# Side-chain substitutions in a helical minibinder against a phage protein

The target was a phage protein, or possibly one domain of it. Its binding site combined helices, strands and loops, and was rich in aromatic and other nonpolar side chains.

Target sequence: MVSFHLKNFTKQFTYHKDRGTIQLSTDTDLESKMKFKFYYAKHKITDEFVSVEYSSDDEGMIYTRLGLSHWESDQPYFSTPEEITRLVNGHMNDHWNVILSDSLKEAINSNEMKIAEIEL

Starting binder, 63 residues in three helices: SEEEEEEVIKIYEEIIELLEKGKSKELDKKFEEFLEKVEKYGNPFKHIRNEAINLLIKVKKAQ

A model of the two together, with the target as the first chain:
């Protein structure tokens, strides 16, 4: 039961994230030379980010719902720079399980979206 | 596949353990392994990838 395991795992993962029960103790000299860079999309004018909500159907198919948000509690949609570039340019046609809100579609069609990044 | 799902869950459980122990170097490496696996395995894991990135952001801001 692949989709059932994924659903249960997602709930447990979200639970740990939201509770903040994980405590970190690290050196101030982290020596971590590894940097993580993630890409997302933002509106050029409103500074809203592309948010994501995942849902599933009864058969376990995962749907990706993309919209615009300014709310800190909403989750930015992170992906490869290639996919984010396709998104902001309106070239996401080959992802049948991705649903864009009307406001996001309008912003894309008006060339009002840009790629953004965060480095950790 | 069921094997891919079990592997991803196991790596996540290792990440949680490393977080509880405060082992930041091992944690970074395990996150890299996790992200590589979910990227390799594709769309069934895309939501888990996004959740993991958001967790990593919270972890790094807490440091």
């Amino acid at each position: 039961m692949v989709s059932f395991h994924l659903k249960n795992f997602t709930k447990q993962f979200t639970y740990h994230k939201d509770r903040g029960t994980i405590q970190l103790s690290t050196d101030t000299d982290l020596e971590s030379k590894m940097k993580f860079k993630f890409y997302y999309a933002k509106h050029k004018i409103t500074d809203e980010f592309v948010s994501v909500e995942y849902s599933s159907d009864d058969e376990g198919m995962i749907y990706t719902r993309l919209g615009l948000s300014h709310w800190e509690s909403d989750q930015p949609y992170f992906s490869t720079p290639e996919e984010i570039t396709r998104l902001v340019n309106g070239h996401m046609n080959d992802h049948w399980n991705v649903i864009l809100s009307d406001s996001l579609k309008e912003a894309i069609n008006s060339n009002e979206m840009k790629i953004a990044e965060i480095e950790l | 596949s069921e094997e891919e799902e079990e592997e991803v869950i196991k790596i996540y459980e290792e990440i949680i353990e490393l977080l509880e122990k405060g082992k930041s170097k091992e944690l970074d490496k395990k996150f890299e392994e996790f992200l590589e696996k979910v990227e390799k395995y594709g769309n069934p894991f895309k939501h888990i990838r996004n959740e993991a990135i958001n967790l990593l952001i919270k972890v790094k801001k807490a440091q």

All structures and outcomes described here were computed, not measured. Each mutant was built on and compared with the working design, the best binder up to that point. Substituted residues always belong to the binder.

1. Glu2 to Arg, Glu20 to Lys, Ile48 to Leu and Leu55 to Asp came first. In helix 3, Ile48 had touched target Leu6 and Phe9, and Leu55 target Phe13; the glutamates had little or no contact. With these in place, the target was predicted to be engaged about as well as before, and the starting design was kept. The binder shifted, bringing Leu48 to target Gln12 and Asp55 into a salt bridge with target Arg19, which may have offset lost nonpolar packing.

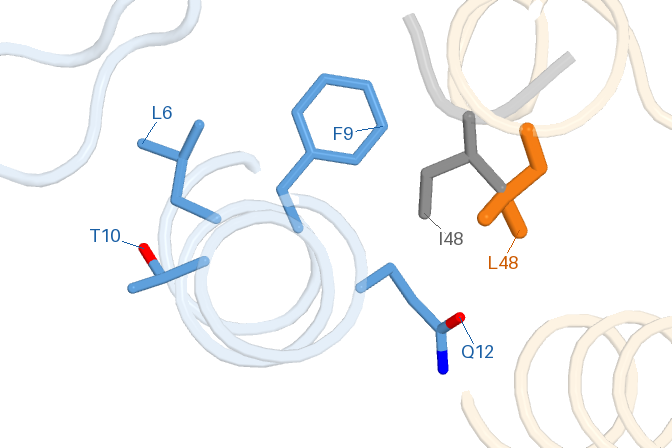
Ile48 to Leu, with the old side chain gray, the new one orange, and target Leu6, Phe9, Thr10 and Gln12 blue. In every panel, a dashed line is a polar contact in that particular model; only those that persist from model to model count as bonds in the text.

2. Glu39 to Gln and Leu55 to Tyr altered residues that had grazed target Thr80 and rested on target Phe13, respectively. The pair pushed predicted binding downward. Gln39 settled against Thr80, while Tyr55 met target Lys17 and binder Glu51 lost its bonds to target Lys17 and Gln75. The bulky ring may have disrupted that polar network.

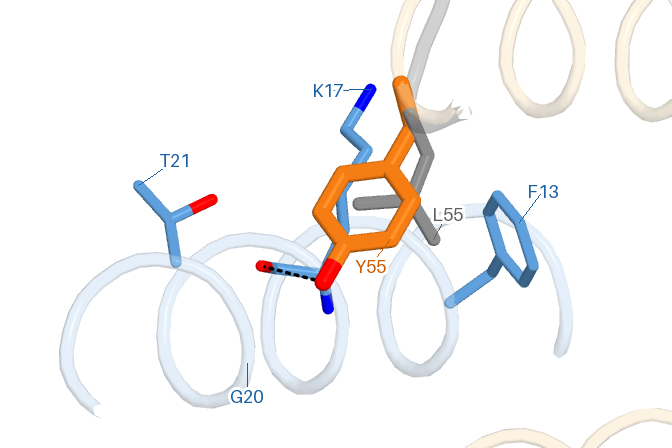
Leu55 to Tyr, with target Phe13 and Lys17.

3. Glu5 to Lys, Phe45 to Tyr, Glu51 to Leu and Ile57 to Asn were combined. Glu5 and Phe45 had touched target Leu6; Glu51, target Phe13, Lys17 and Gln75; and Ile57, target Phe78 and Leu120. The computed effect on binding was strongly unfavorable. The mutant could not be placed reliably on the target, so no contacts explained the result, although removing polar bonds and nonpolar packing together was a plausible cause.

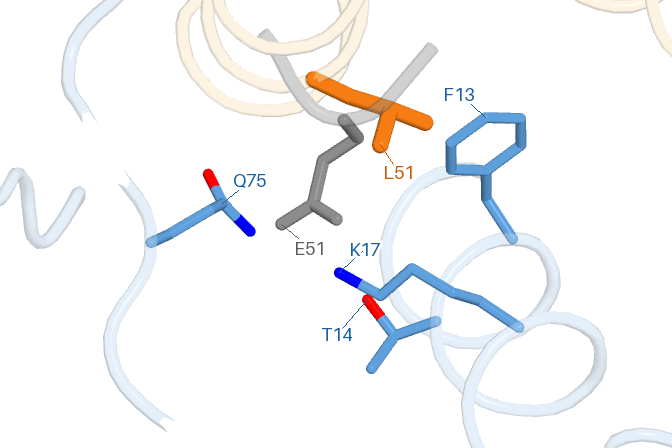
Glu51 to Leu, overlaid on the earlier pose, with target Phe13, Lys17 and Gln75.

4. This mutant carried Leu19 to Tyr, Asp28 to Leu, Lys29 to Phe and Ala62 to Trp. Leu19 had lain against target Ile22 and Leu24, and Asp28 against target Phe36; Lys29 and Ala62 had only brushed the target. By the model's reckoning, it was a weaker binder than the working design. Leu28 and Phe29 both met target Met34, which binder Lys32's precursor, Glu32, no longer reached. Crowding there may have driven the accompanying shift in pose.

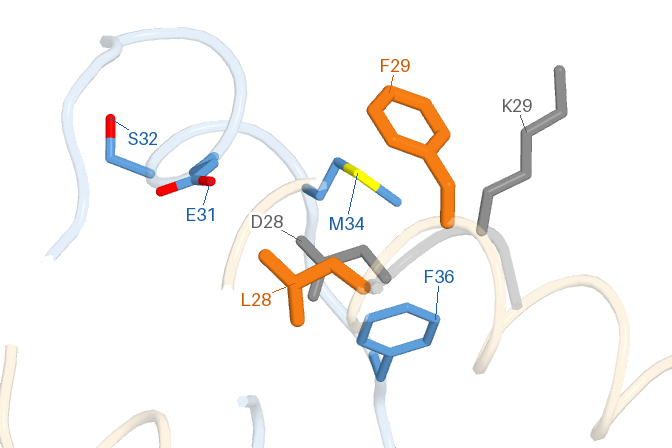
Asp28 to Leu and Lys29 to Phe, with target Met34 and Phe36.

5. Asp28 to Leu and Leu55 to Ala replaced side chains that had touched target Phe36 and Phe13, respectively. With both in place, modelled engagement was about unchanged, and neither was kept. In a shifted pose, Leu28 reached target Leu24, Met34 and Phe36, and Ala55 target Phe9, Thr10 and Phe13. A large side chain at position 55 seemed dispensable.

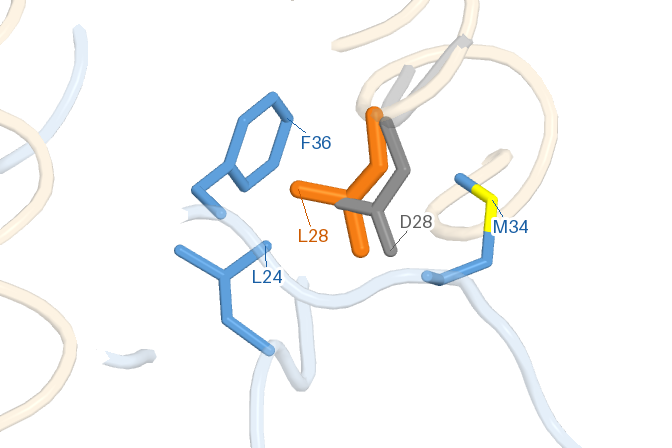
Asp28 to Leu, with the old binder overlaid on the new pose beside target Leu24, Met34 and Phe36.

6. Glu5 to Lys was paired with Ile48 to Leu. Both original residues had touched target Leu6, and Ile48 also target Phe9. The substitutions lowered predicted binding. Neither new side chain held a steady contact, and as the binder moved, its His47 lost a hydrogen bond to target Thr10. A looser hold on this target helix may have been responsible.

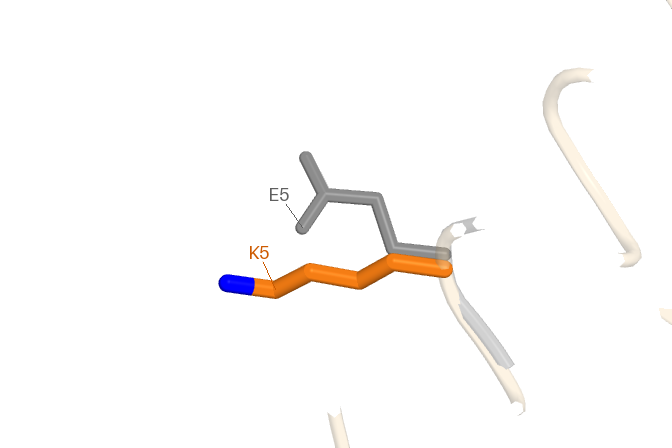
Glu5 to Lys, with the old binder overlaid on the new pose and no target residue near enough to draw.

7. Glu32 to Lys was made with His47 to Pro. Glu32 had touched target Met34, while His47 had lain among target Leu6, Thr10, Tyr54 and Ile62, hydrogen bonding to Thr10. The computed effect on binding was favorable, and this became the working design. In the adjusted pose, Lys32 kept Met34, and Pro47 kept only Tyr54 and Ile62. Proline is often tolerated near the start of a helix, and its compact ring may have suited this nonpolar patch, though its contribution was not isolated.

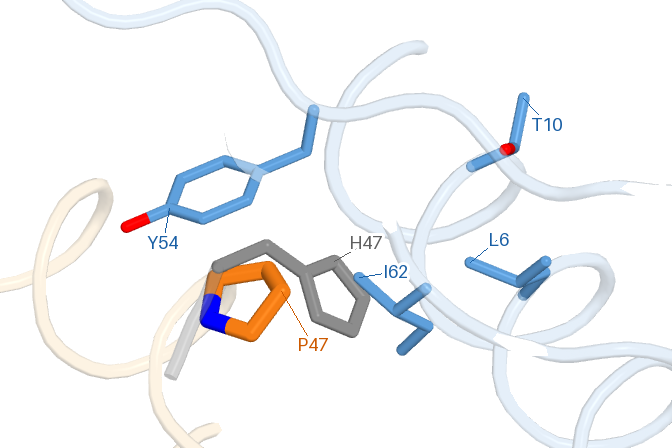
His47 to Pro, with target Leu6, Thr10, Tyr54 and Ile62.

8. Leu56 to Phe and Lys61 to Arg altered the far end of helix 3. Leu56 had sat against target Phe36, Phe38 and Leu120, whereas Lys61 had no steady partner. The model judged this mutant a stronger binder, and both substitutions were carried forward. The pose shifted, Phe56 retained the same neighbors, and Arg61 reached target Ile118. An aromatic ring probably filled the phenylalanine-lined patch better, although the arginine's added packing could also have mattered.

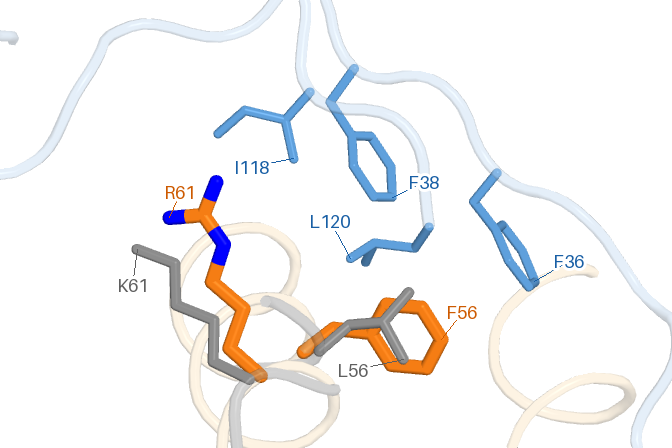
Leu56 to Phe and Lys61 to Arg, with target Phe36, Phe38, Ile118 and Leu120.

9. Asp28 to Leu was combined with Phe45 to His. Asp28 by now hydrogen bonded to target Ser32 and touched target Met34 and Phe36; Phe45 rested on target Leu6. With these in place, the target was predicted to be engaged far less well. The binder moved, Leu28 lay against target Glu31 and Met34 without the hydrogen bond, and His45 found no lasting partner. Since Leu28 had been tolerated in mutant 5, the more polar ring at position 45 was suspect, though the background had since changed.

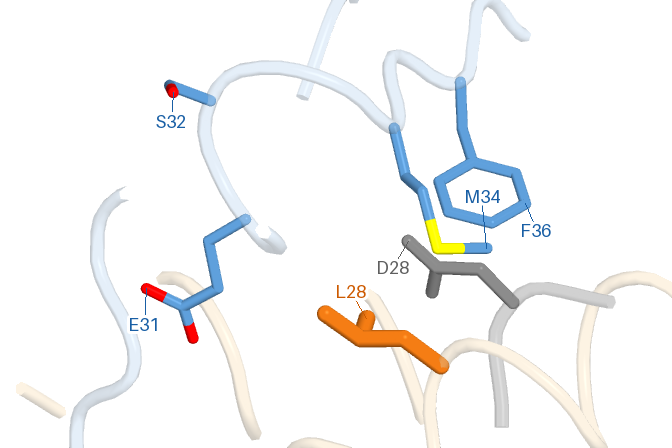
Asp28 to Leu, with target Glu31, Ser32, Met34 and Phe36.

10. Ser24 to Thr, Glu26 to Arg, Pro47 to Ile and Asn54 to Ile came next. The first two sites had little or no contact; Pro47 had touched target Tyr54 and Ile62, and Asn54 target Gln75 and Phe78. Together they moved predicted binding downward. Ile54 added target Pro76, but Ile47 lost Ile62, and binder Lys46 and Asn50 came away from target Tyr54. A branched residue at position 47 may have unseated the start of helix 3.

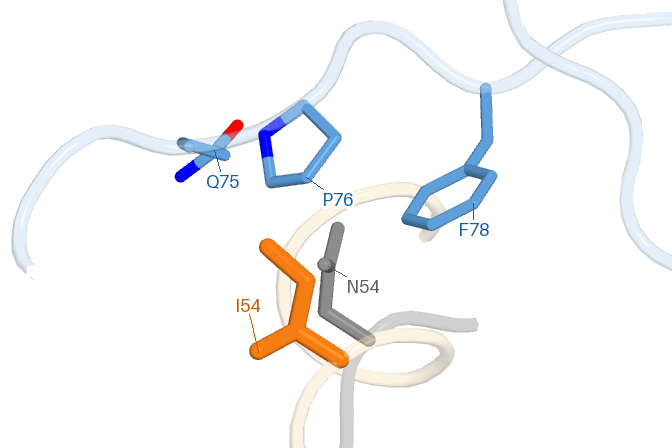
Asn54 to Ile, with target Gln75, Pro76 and Phe78.

11. Tyr12 to Leu, Asp28 to Ser, Phe45 to Leu and Pro47 to Gln were made together. The old residues had touched, in order, target Phe9; Ser32, Met34 and Phe36; Leu6; and Tyr54 and Ile62. The modelled effect on binding was unfavorable. Leu12 gained target Phe13, but Ser28 kept only Phe36, Gln47 only Tyr54, and Leu45 nothing steady. These scattered losses probably outweighed the gains.

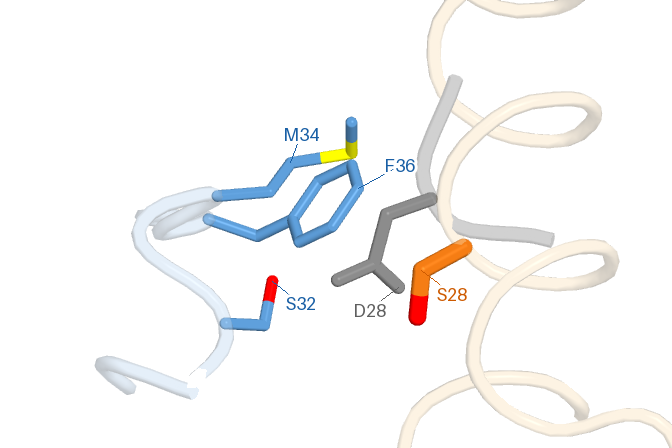
Asp28 to Ser, with target Ser32, Met34 and Phe36.

12. Glu13 to Trp accompanied Asn50 to Phe. Glu13 had touched target Phe9, while Asn50 had lain on target Tyr54 and hydrogen bonded to target Gln75 and the backbone of Pro76 and Phe78. By the model's estimate, this was a much weaker binder. Trp13 stayed on Phe9, and Phe50 met target Val52, Tyr54 and Gln75 but made none of those bonds. Covering polar groups without satisfying them was the likely cost.

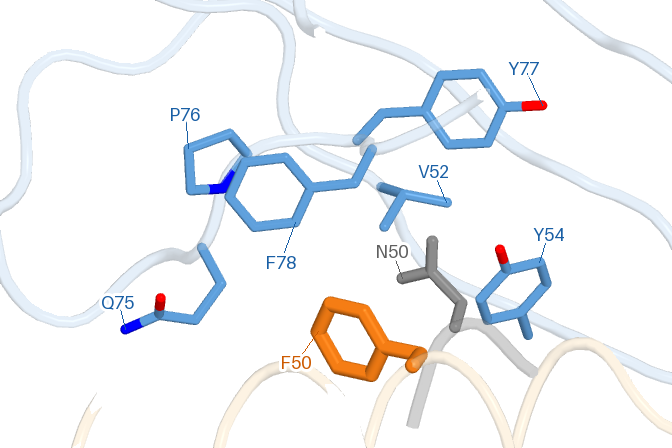
Asn50 to Phe, with target Val52, Tyr54, Gln75, Pro76 and Phe78.

13. This mutant combined Glu5 to Lys, Tyr12 to Phe, Lys25 to Leu and Phe31 to Met. The original residues had contacted, in order, target Val2; Phe9; Asp29 and Ser32; and Phe36 and Phe38. With all four in place, predicted engagement was poorer. The pose changed, and of the new residues only Met31 held a contact, with target Phe36. Binder Ile16 also left target Phe13, suggesting that helix 1 had loosened, but no single cause emerged.

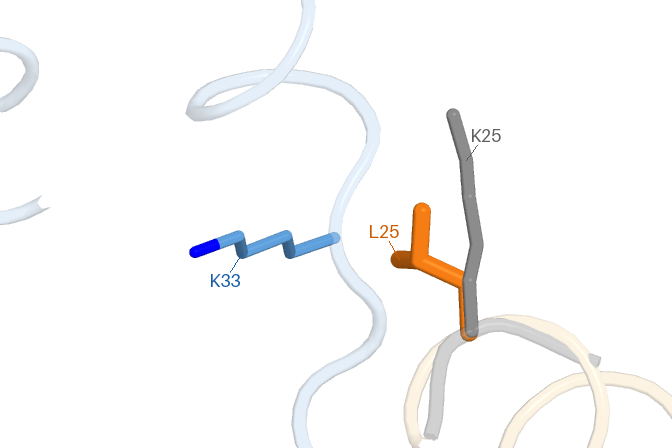
Lys25 to Leu, with the old binder overlaid on the new pose near target Lys33.

14. Lys10 to Arg changed a residue without a steady partner, and Asn43 to Arg one that had touched target Ile62. Predicted binding went essentially nowhere, and the working design stood. Arg10 stayed clear of the target, Arg43 merely grazed target Asn97, and binder Lys46 regained a salt bridge with target Glu83, perhaps balancing the lost packing.

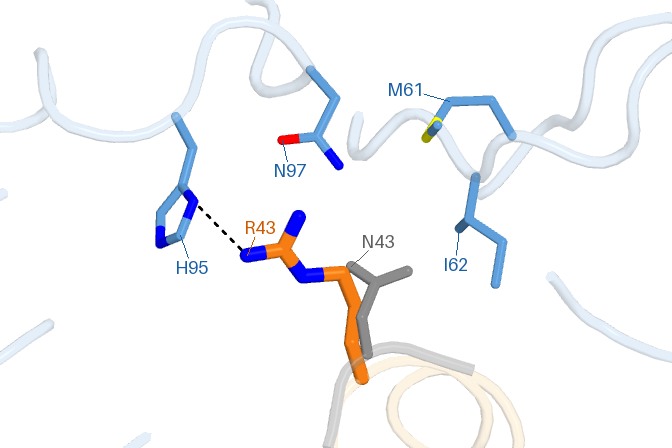
Asn43 to Arg, with target Met61, Ile62, His95 and Asn97.

15. Asp28 to Arg, Lys32 to Glu, Pro47 to Gln and Asn54 to Met were introduced together. Asp28 and Lys32 had shared target Met34 and Phe36, Pro47 had touched target Tyr54 and Ile62, and Asn54 target Gln75 and Phe78. The computed effect on binding was markedly unfavorable. Arg28 bonded to the backbone of target Lys35 and Met54 added target Pro76, but Glu32 disengaged and Gln47 lost Ile62. Disturbing helices 2 and 3 at once may explain the size of the decline.

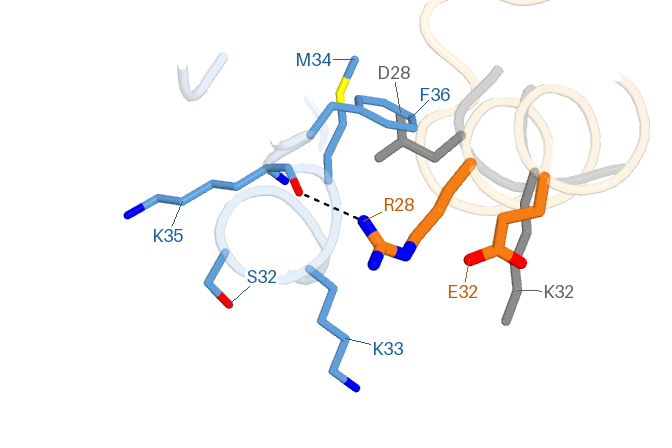
Asp28 to Arg and Lys32 to Glu, with target Ser32, Met34, Lys35 and Phe36.

16. Glu2 to Arg, Lys25 to Leu, Lys29 to Leu and Phe31 to Met were combined. Glu2 had lacked a partner and Lys29 had grazed target Met34; Lys25 had touched target Asp29 and Ser32, and Phe31 target Phe36 and Phe38. The model rated this a stronger binder, and it became the working design. Leu29 settled onto Met34, Met31 kept Phe36, and binder Leu35 regained Phe38, although helix 1 again lost contacts. Because Leu25 and Met31 also occurred in mutant 13, and Arg2 remained unengaged, nonpolar packing by Leu29 was a plausible but unproven explanation.

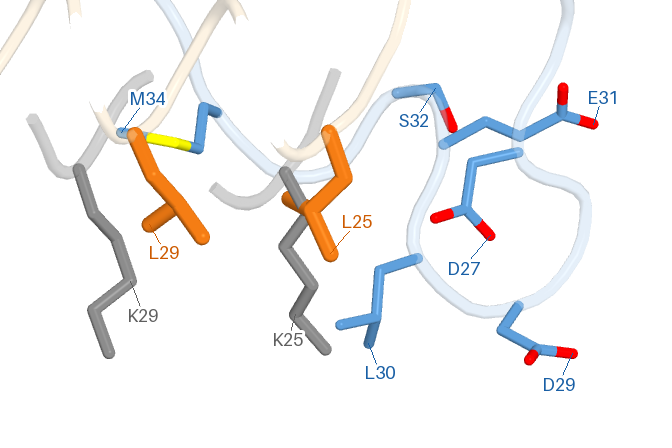
Lys25 to Leu and Lys29 to Leu, with target Asp29, Leu30, Ser32 and Met34.

17. Lys10 to Arg and Ile11 to Leu altered helix 1 residues with no lasting target contact. With both in place, the target was predicted to be engaged about as well as before, and neither was kept. No new contacts formed, consistent with conservative changes away from the interface.

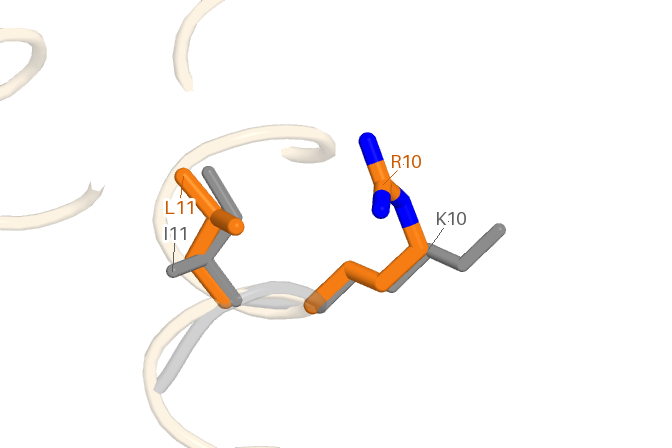
Lys10 to Arg and Ile11 to Leu, with the old binder overlaid on the new pose and no target residue near enough to draw.

18. Glu5 to Lys and Ile16 to Lys replaced residues that had brushed target Leu6 and rested on target His16, respectively. They left predicted binding basically where it was and were not adopted. The pose shifted and neither lysine held a contact, suggesting that these helix 1 positions contributed little in this background.

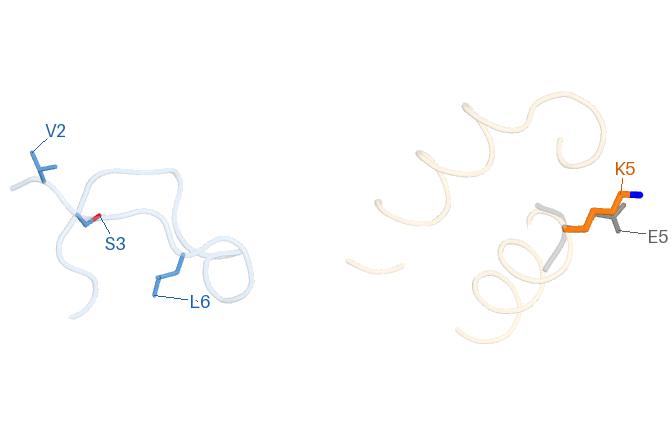
Glu5 to Lys, with target Val2, Ser3 and Leu6.

The best design overall was mutant 16, which had a confidently modelled interface and was predicted to bind far better than the start. It carried Glu32 to Lys and His47 to Pro from mutant 7, Leu56 to Phe and Lys61 to Arg from mutant 8, and its own Glu2 to Arg, Lys25 to Leu, Lys29 to Leu and Phe31 to Met.

Final sequence: SREEEEEVIKIYEEIIELLEKGKSLELDLKMKEFLEKVEKYGNPFKPIRNEAINLFIKVKRAQ

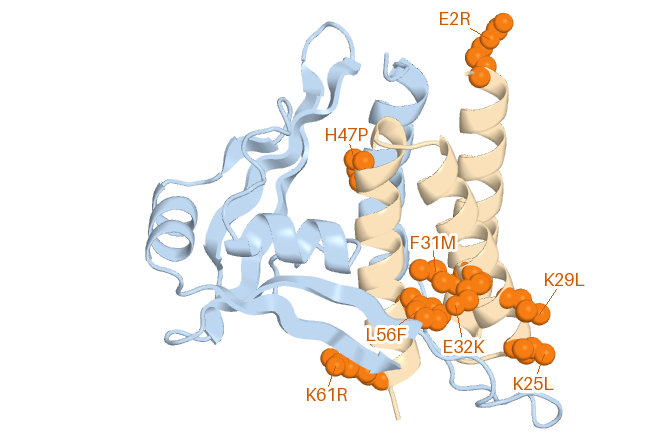
The final complex, with the target pale blue, the binder pale orange, and side chains differing from the start as orange spheres.

The predictions favored an interface carried by helix 3 and supported by helix 2. At one end, compact Pro47 suited target Tyr54 and Ile62, while binder Lys46 paired with target Glu83. In the middle, the target loop from Gln75 to Phe78 was met by polar residues: Asn50 above all, alongside Arg49, Glu51 and Asn54. Beyond them, nonpolar Ile53 and Ile57, aromatic Phe56 and the long chains of Lys60 and Arg61 covered target Phe36, Phe38, Phe78, Ile118 and Leu120. From helix 2, Asp28, Leu29, Met31, Lys32 and Leu35 lay against target Met34 or Phe36, whereas helix 1 contributed little contact.

The predictions disfavored mutants that replaced Asn50, Glu51 or Asn54 with nonpolar residues, exchanged Pro47 or Phe45, or placed tyrosine at position 55, and no mutant altering Asp28 improved. Because every mutant carried several substitutions, these preferences for individual positions remained inferences.